# Side-chain variants of a minibinder against a DUF4439 protein

The target was a DUF4439 domain-containing protein from Streptomonospora, with the sequence: MTATPEDAEEFDTAEALQRALRAEHAAVYAYGYIGARSQDEDRRLRCYEYLDAHRGQRDTLKGELRERDAVPAAGESSYALPESDSGEALADYAVEVEDLTAQAYLELAAAPDSALRELALRSLQDATLRGMEWGADLPVFPGFPGGAPPAPDGG

The starting design was a 67-residue minibinder: MGRRGRRERRREREERNERRFKVMQQLVEILMELPPEYSSIVLEMLEEGYSLEEALEFLKEAKRELE

Predicted complex (target, then binder):
């Protein structure tokens, strides 16, 4: 008796969508925070552009979840914030949320649905480019050792 | 003294970011051309401790073999 795709260990698409949605909620909050505290006009305009992009991605993910009869997760009432409002601290915060976004979309890209995979891969690329614009390291995938410092703990 | 060190650290970070973006960009482009199981393989490689660069080289080889 051959197993059907549904009988094999199936990728949990709804959970991957929820993880990506939670990352987008955090990004929407973060860019509102960063924009409100940025003194530089060019930086504020970048924040508005990226905020709009994340809102669009958030709404797309909600639609995907609803099509699968899943209830989209709500955003948190609060998120961890940077220690200061310096330009460097705000940029690091932006990089952090883009890193989380990129990780979530890389995970979603394993979905068998080709349209969803394409959405995930393009969203991953966009998150990486936004992270680069903030002048920071490439996305680090906290659950993947390849993003950690290479040296073993020697001290 | 600290201004010079901060500026050099920033330049080094920017150069590292550019290299990492290049790896990520290539990885995404290849994954878009391959079957979805290759995305799962990359995730497994990263979880096992392979770098993004190592995953990219695997994908390049896989793509060549499928062509």
């Amino acid at each position: 008796m051959t197993a059907t795709p549904e009988d094999a260990e199936e990728f949990d698409t709804a959970e991957a969508l929820q993880r990506a949605l939670r990352a987008e909620h955090a990004a929407v909050y973060a860019y509102g925070y960063i924009g409100a505290r940025s003194q530089d006009e060019d930086r504020r305009l970048r924040c508005y552009e990226y905020l709009d992009a994340h809102r669009g991605q958030r709404d797309t993910l909600k639609g995907e979840l609803r099509e699968r009869d899943a209830v989209p997760a709500a955003g948190e009432s609060s998120y961890a914030l940077p220690e200061s409002d310096s330009g460097e601290a705000l940029a690091d915060y932006a990089v952090e949320v883009e890193d989380l976004t990129a990780q979530a979309y890389l995970e979603l890209a394993a979905a068998p649905d080709s349209a969803l995979r394409e959405l995930a891969l393009r969203s991953l690329q966009d998150a990486t480019l936004r992270g680069m614009e903030w002048g920071a390291d490439l996305p680090v995938f906290p659950g993947f050792p390849g993003g950690a410092p290479p040296a073993p703990d020697g001290g | 003294m600290g201004r010079r060190g901060r500026r050099e650290r920033r330049r080094e970070r920017e150069e590292r970011n550019e290299r990492r973006f290049k790896v990520m960009q290539q990885l995404v482009e290849i994954l878009m051309e391959l079957p979805p199981e290759y995305s799962s393989i990359v995730l497994e490689m990263l979880e096992e401790g392979y770098s993004l660069e190592e995953a990219l080289e695997f994908l390049k080889e896989a793509k060549r073999e499928l062509e």

The site was mostly helical, combining nonpolar target residues such as Leu106, Leu121 and Met132 with charged ones such as Asp92 and Arg117. The binder met it with two helices and the loop between them. Every complex described here was a computed model, and every binding outcome a prediction rather than a measurement. At each step, swaps were made in the best binder so far, called the template.

## The two helices and their junction

Step 1 combined F21Y and P36D, and the predicted hold on the target was neither tighter nor looser. Tyr21 kept the phenylalanine's contacts with target Thr128 and Met132 but lost Leu129 and Gly131. In helix 2, Asp36 still lay against target Arg117 and added a salt bridge to it. Gains and losses may have offset each other, and neither swap was kept.

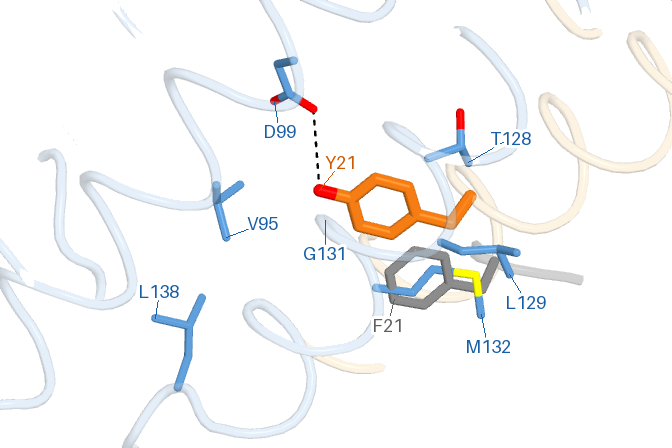
F21Y beside target Thr128, Leu129 and Met132, with the old side chain gray, the new one orange and target residues blue. These views use one predicted model apiece and draw its polar contacts as dashes; some don't hold up in repeat predictions, and the text doesn't count them.

In step 2, the L43K variant, modelled recognition of the target equalled the template's. Leu43 had rested on target Leu106 and Glu107, whereas lysine only grazed Glu107, forming no salt bridge despite its opposite charge. The leucine's packing therefore seemed dispensable, although the template stayed unchanged.

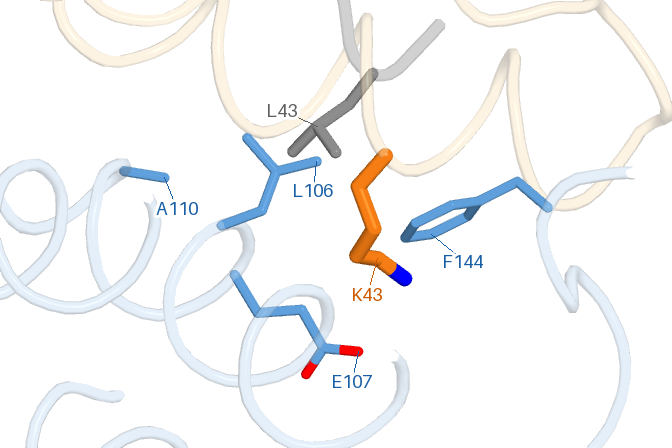
L43K near target Leu106, Glu107 and Ala110.

Step 3 paired M24Y with L31Q, and predicted affinity diminished. In the template's first helix, Met24 touched target Leu124 and Thr128, while Leu31 lay against target Leu121 and made a backbone hydrogen bond to Arg117. The variant could not be placed reliably, so either the bulkier ring or the polar glutamine might have been responsible.

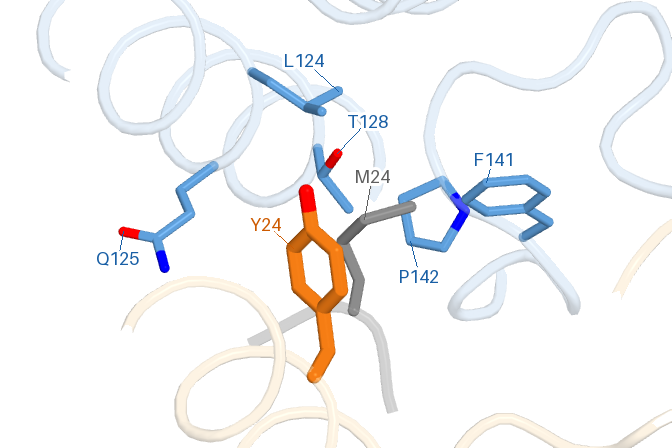
M24Y near target Leu124, Gln125 and Thr128.

Step 4, M24G with L31V, was also predicted to give a weaker binder than the template. No dependable binding arrangement emerged. Glycine removed the side chain that had met target Leu124 and Thr128, and valine shortened the one facing target Leu121. Both also favor helices less than the residues they replaced, another possible cost.

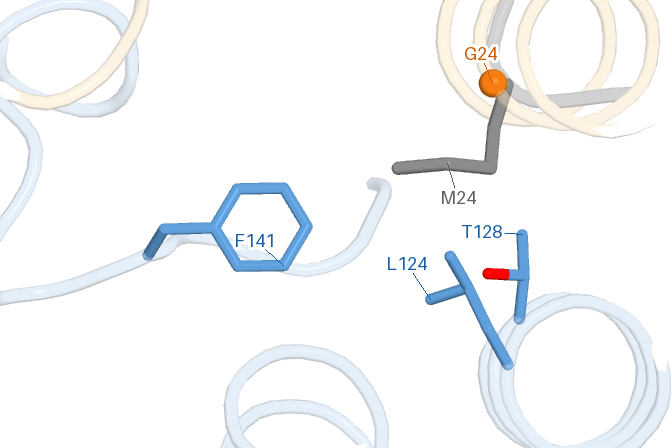
M24G, laid onto the template's pose, near target Leu124 and Thr128.

Step 5 introduced R20L and L31Y, and the computed hold loosened. Binder Arg20 had no steady partner to lose, while tyrosine may have been too large for the place Leu31 occupied against target Leu121. The variant's placement was uncertain, and the swaps' effects could not be separated.

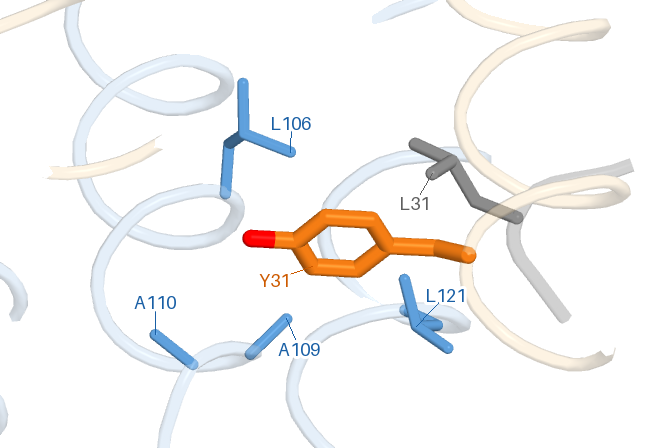
L31Y among target Leu106, Ala109, Ala110 and Leu121.

With M24R and M32F in step 6, predicted recognition matched the template's. In a shifted pose, Arg24 preserved the contacts with target Leu124 and Thr128, reached Ala102 and formed a salt bridge with Asp99. Its long hydrocarbon stem plausibly stood in for methionine. Phe32 kept target Leu121 but lost Arg122, and the pair was not carried forward.

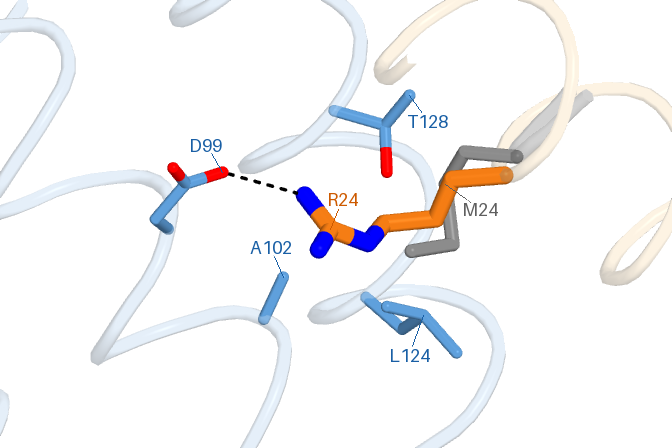
M24R near target Asp99, Ala102, Leu124 and Thr128, with the old binder laid onto the new pose.

Step 7 made R20Y alone, and predicted affinity was retained. Where arginine had lacked a steady contact, tyrosine met target Thr128, Met132 and Phe141. The pose shifted, however, and binder Met24 lost target Leu124, perhaps cancelling any benefit. The template kept its arginine.

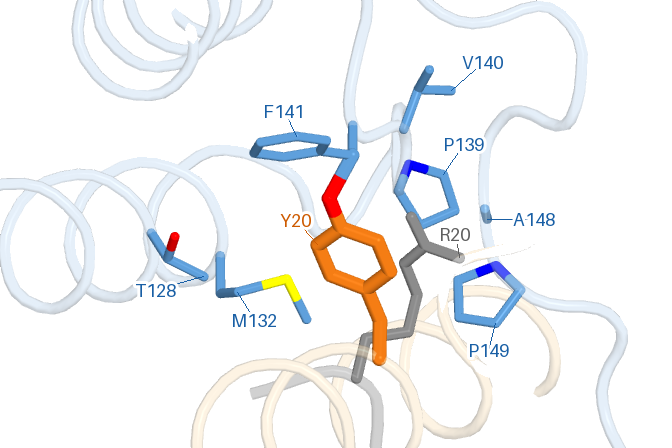
R20Y beside target Thr128, Met132 and Phe141.

Step 8, E18K with L31K, gave what was expected to be the weaker binder. Glu18 had only brushed target Met132, whereas Leu31 had nonpolar contact with target Leu121. No reliable pose was obtained, but a lysine near that leucine and the positive target Arg117 would be a poor chemical match. All four replacements of Leu31 had now accompanied a decline, though always alongside another swap.

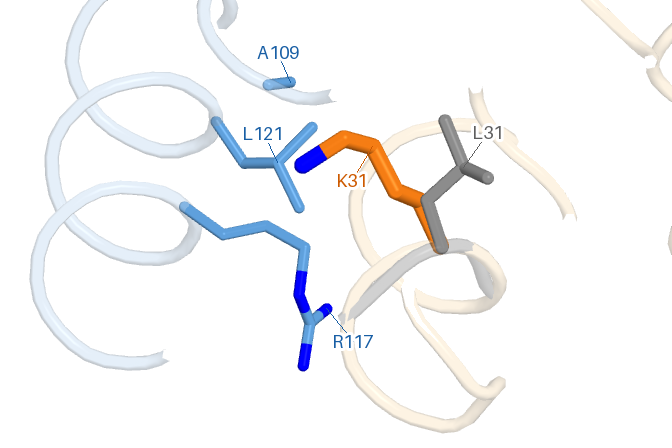
L31K, laid onto the template's pose, near target Ala109, Arg117 and Leu121.

Step 9 combined F21Y with S39E, and the modelled hold was looser. Ser39, in helix 2, had fitted against target Ala109 and Ala110 and hydrogen-bonded to the Ala109 backbone. The variant's contacts could not be assigned with confidence. Since Tyr21 had been tolerated in step 1, the larger, charged glutamate was the likelier cause, although it was not tested alone.

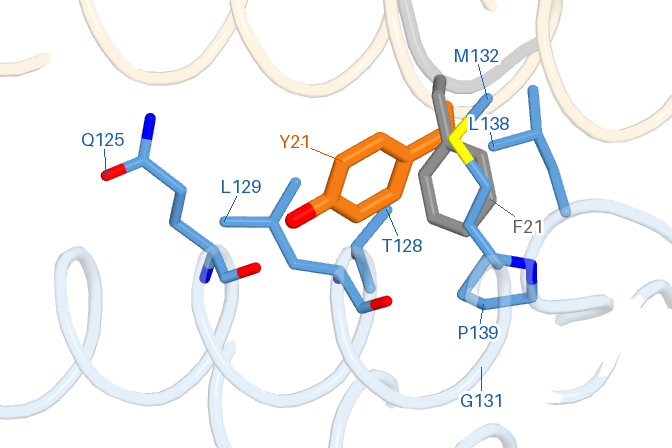
F21Y, laid onto the template's pose, near target Thr128, Leu129 and Met132.

In step 10, M32F with E47H, predicted recognition was level with the template's. Phe32 again kept target Leu121 and lost Arg122. His47 reached target Pro145 from helix 2, where glutamate had had no steady partner, but the exchange brought no evident net benefit and was set aside.

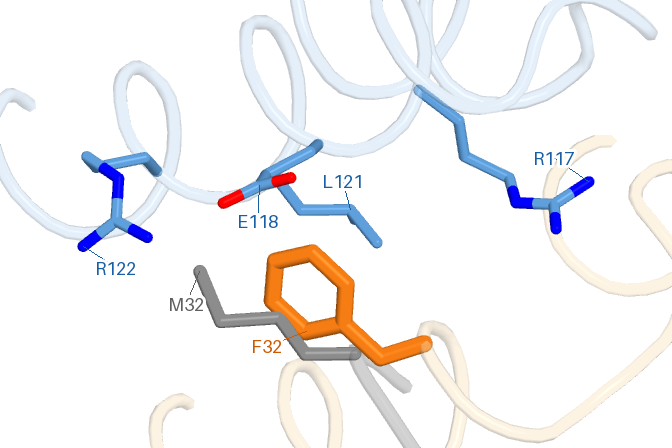
M32F among target Arg117, Glu118, Leu121 and Arg122.

Step 11 paired E18M with M32L, and predicted affinity improved greatly. Where Glu18 had scarcely reached target Met132, Met18 settled against both Met132 and Gly135. Leu32 kept target Leu121 but not Arg122, and as the pose shifted, binder Ser39 lost its hydrogen bond. Replacing a carboxylate with a flexible nonpolar chain beside a methionine offered a plausible explanation, but the gain belonged to the pair. Both swaps entered the template.

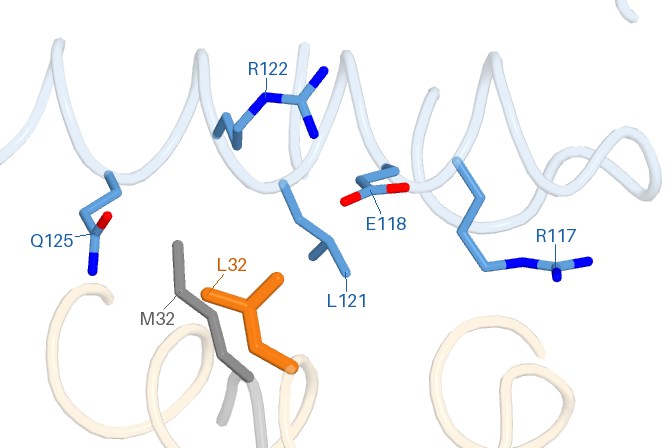
M32L near target Glu118, Leu121 and Arg122.

## The middle of helix 1 and the flanking helix

Step 12, F21W, was predicted to bind more weakly than this new template. Phe21 now contacted target Val95 and Asp99 as well as Thr128, Gly131 and Met132. Tryptophan gained target Leu129 but lost Val95, Asp99 and Gly131, and binder Glu14 left target Leu138. The larger ring apparently could not occupy the same space and displaced the binder.

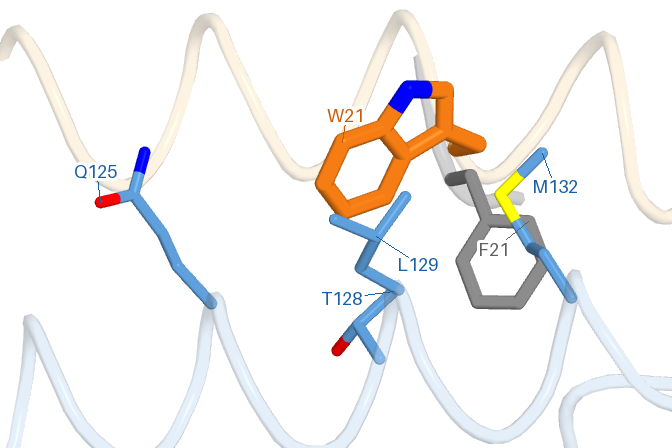
F21W near target Thr128, Leu129 and Met132, with the old binder laid onto the new pose.

Step 13 introduced M18I and S40W, leaving the computed hold about the same. Ile18 kept target Gly135 and exchanged Met132 for Val95. In helix 2, Trp40 traded serine's hydrogen bond to the target Ala110 backbone for packing against Ala8 and Ala110. Binder position 18 thus seemed able to accept another nonpolar side chain, but neither swap was adopted.

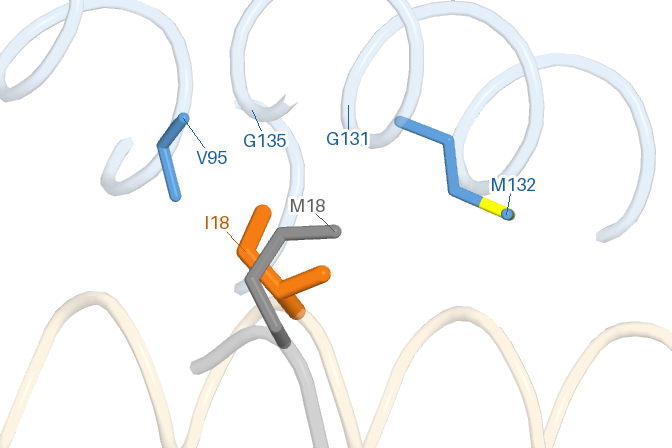
M18I among target Val95, Gly131, Met132 and Gly135.

With R20Y and L46V in step 14, predicted recognition was poorer. In this template, unlike the starting design, Arg20 formed a salt bridge with target Asp99. Tyrosine gave that up and only skimmed target Met132 and Val140. The binder adopted a different pose, with position 46 moving from target Leu106 to Pro145. The lost bridge may explain why a swap tolerated in step 7 now accompanied a decline.

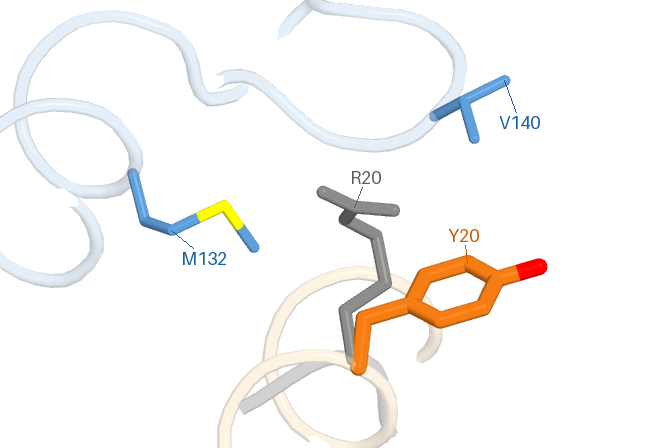
R20Y near target Met132 and Val140, with the old binder laid onto the new pose.

Step 15 combined F21W and K22E, and modelled affinity fell. The binder sat differently, with Trp21 against target Gln125, Thr128, Leu129 and Met132, again away from Val95 and Asp99. Glu22 lost the contact lysine had made with target Met132. Given step 12, tryptophan could have sufficed to cause the decline.

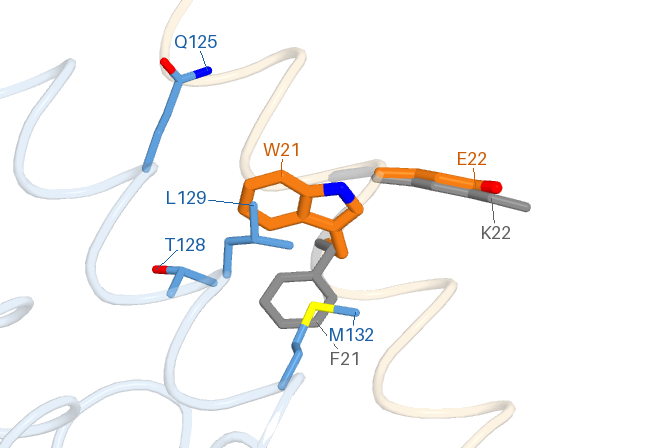
F21W and K22E near target Gln125, Thr128, Leu129 and Met132, with the old binder laid onto the new pose.

Step 16, R20H alone, was predicted to yield a weaker binder. Histidine, shorter and largely uncharged, touched target Leu138 instead of pairing with Asp99, while binder Glu14 lost its own contact with that leucine. This single swap supported the inference that the arginine's reach and charge mattered in this template.

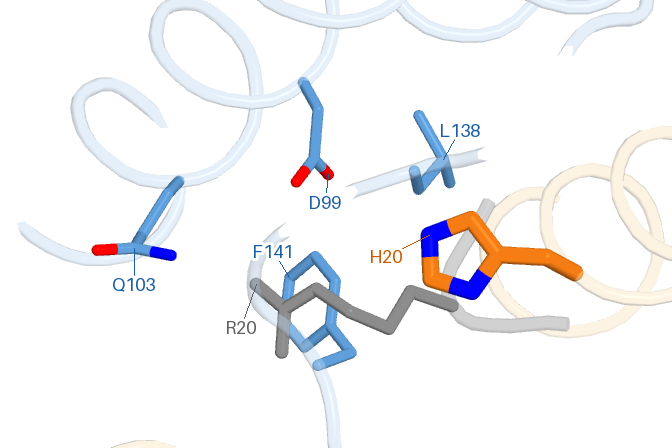
R20H near target Asp99, Gln103 and Leu138.

Step 17 paired R20Y with E44D, and the predicted hold became far looser. Tyr20 abandoned target Asp99 for Phe144. Binder Phe21 also lost target Val95 and Asp99, and Glu14 lost target Leu138, although Ser39 regained its hydrogen bond to target Ala109. Neither acid at binder position 44 had a steady partner, so the contacts pointed toward disruption around helix 1 without excluding an indirect effect of E44D.

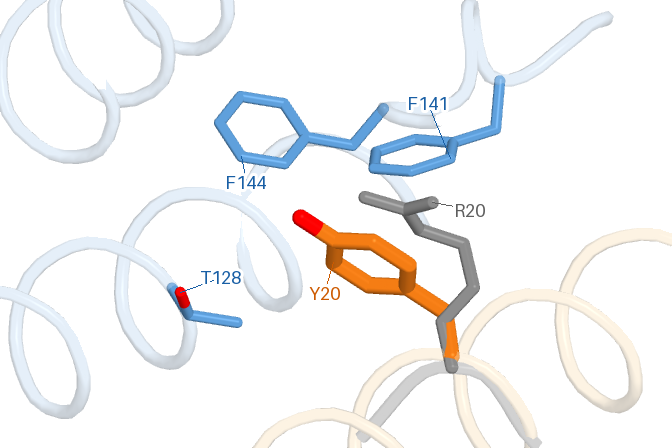
R20Y near target Thr128, Phe141 and Phe144, with the old binder laid onto the new pose.

## Helix 1 on either side of Phe21

In step 18, the E14R variant, predicted recognition improved greatly. Glu14 had placed a negative charge close to target Asp92. Arginine kept the contact with target Leu138 and formed salt bridges with both Glu88 and Asp92, presumably turning repulsion into attraction. As the pose shifted, binder Arg10, Asn17 and Met18 gained contacts with target Asp92, Asp99 and Val95, respectively, while binder Arg13 lost its bridge to Asp92. The swap joined the template.

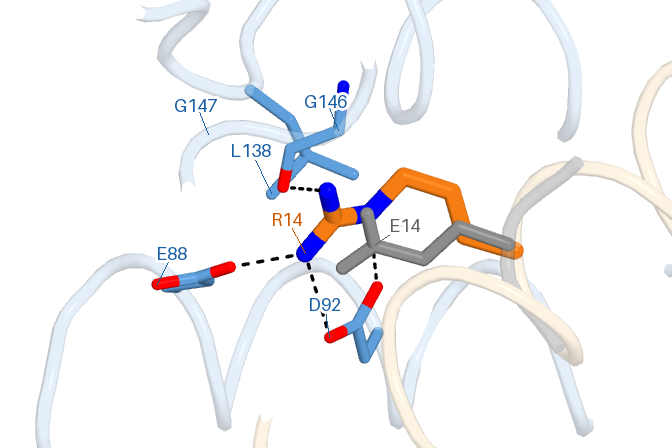
E14R beside target Glu88, Asp92 and Leu138.

Step 19 combined Q25F and V28A, and predicted affinity improved. Gln25 had touched target Thr128, whereas Phe25 lay against target Gln125 and Leu129 and made a backbone hydrogen bond to Gln125. Ala28, though smaller than valine, kept target Leu121, Leu124 and Gln125. Binder Leu32 gained target Glu118 and Arg122. Binder Arg13 switched its salt bridge from target Glu96 to Asp92, which binder Arg10 released. A larger nonpolar surface beside a smaller neighbor may have seated the helix better, but neither swap was isolated. Both were kept.

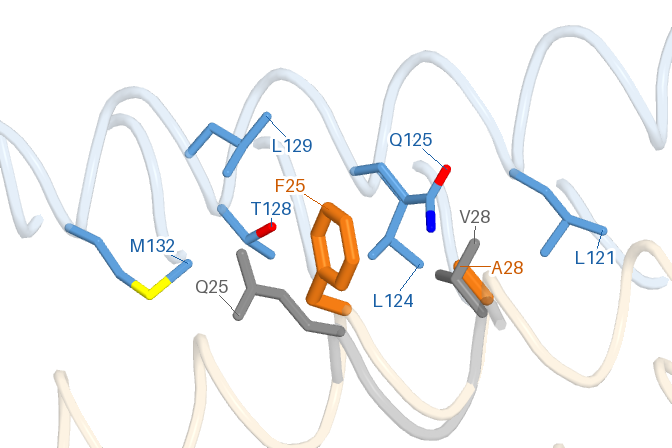
V28A and Q25F along target Leu121, Leu124, Gln125 and Leu129.

## The interface as a whole

The best design carried E14R, E18M, Q25F, V28A and M32L. Its interface was modelled with confidence, and it was predicted to bind far better than the start.

Its sequence was: MGRRGRRERRRERRERNMRRFKVMFQLAEILLELPPEYSSIVLEMLEEGYSLEEALEFLKEAKRELE

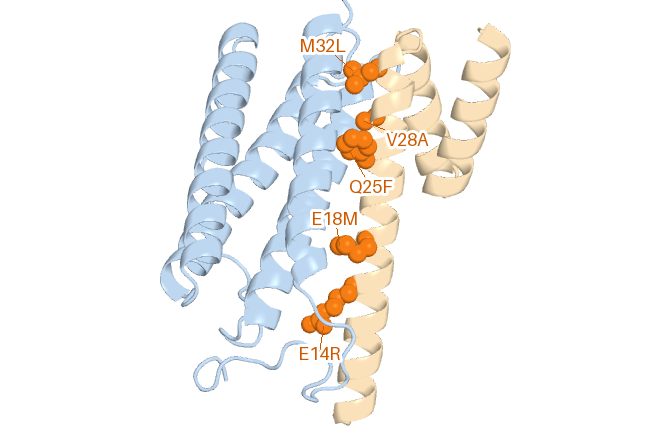
The final complex, with the target pale blue, the binder pale orange and side chains that differ from the start as orange spheres.

The predictions favored a binder whose first helix offered positive charge followed by a nonpolar face. Arginine suited position 14, opposite target Glu88 and Asp92, and, in the later templates, position 20, opposite target Asp99. Along the nonpolar face, they favored methionine or possibly isoleucine at 18 near target Gly135, phenylalanine at 21 between target Val95 and Met132, phenylalanine at 25 together with alanine at 28, and leucines at 31 and 32 against target Leu121. Helix 2 appeared more tolerant, though a small residue at 39 seemed preferable.

The predictions argued against an acid at 14, tryptophan at 21 and removal of Arg20 once it paired with target Asp99. Less certainly, because the evidence came from paired swaps, they also disfavored glutamate at 18 or 39 and the replacement of Leu31.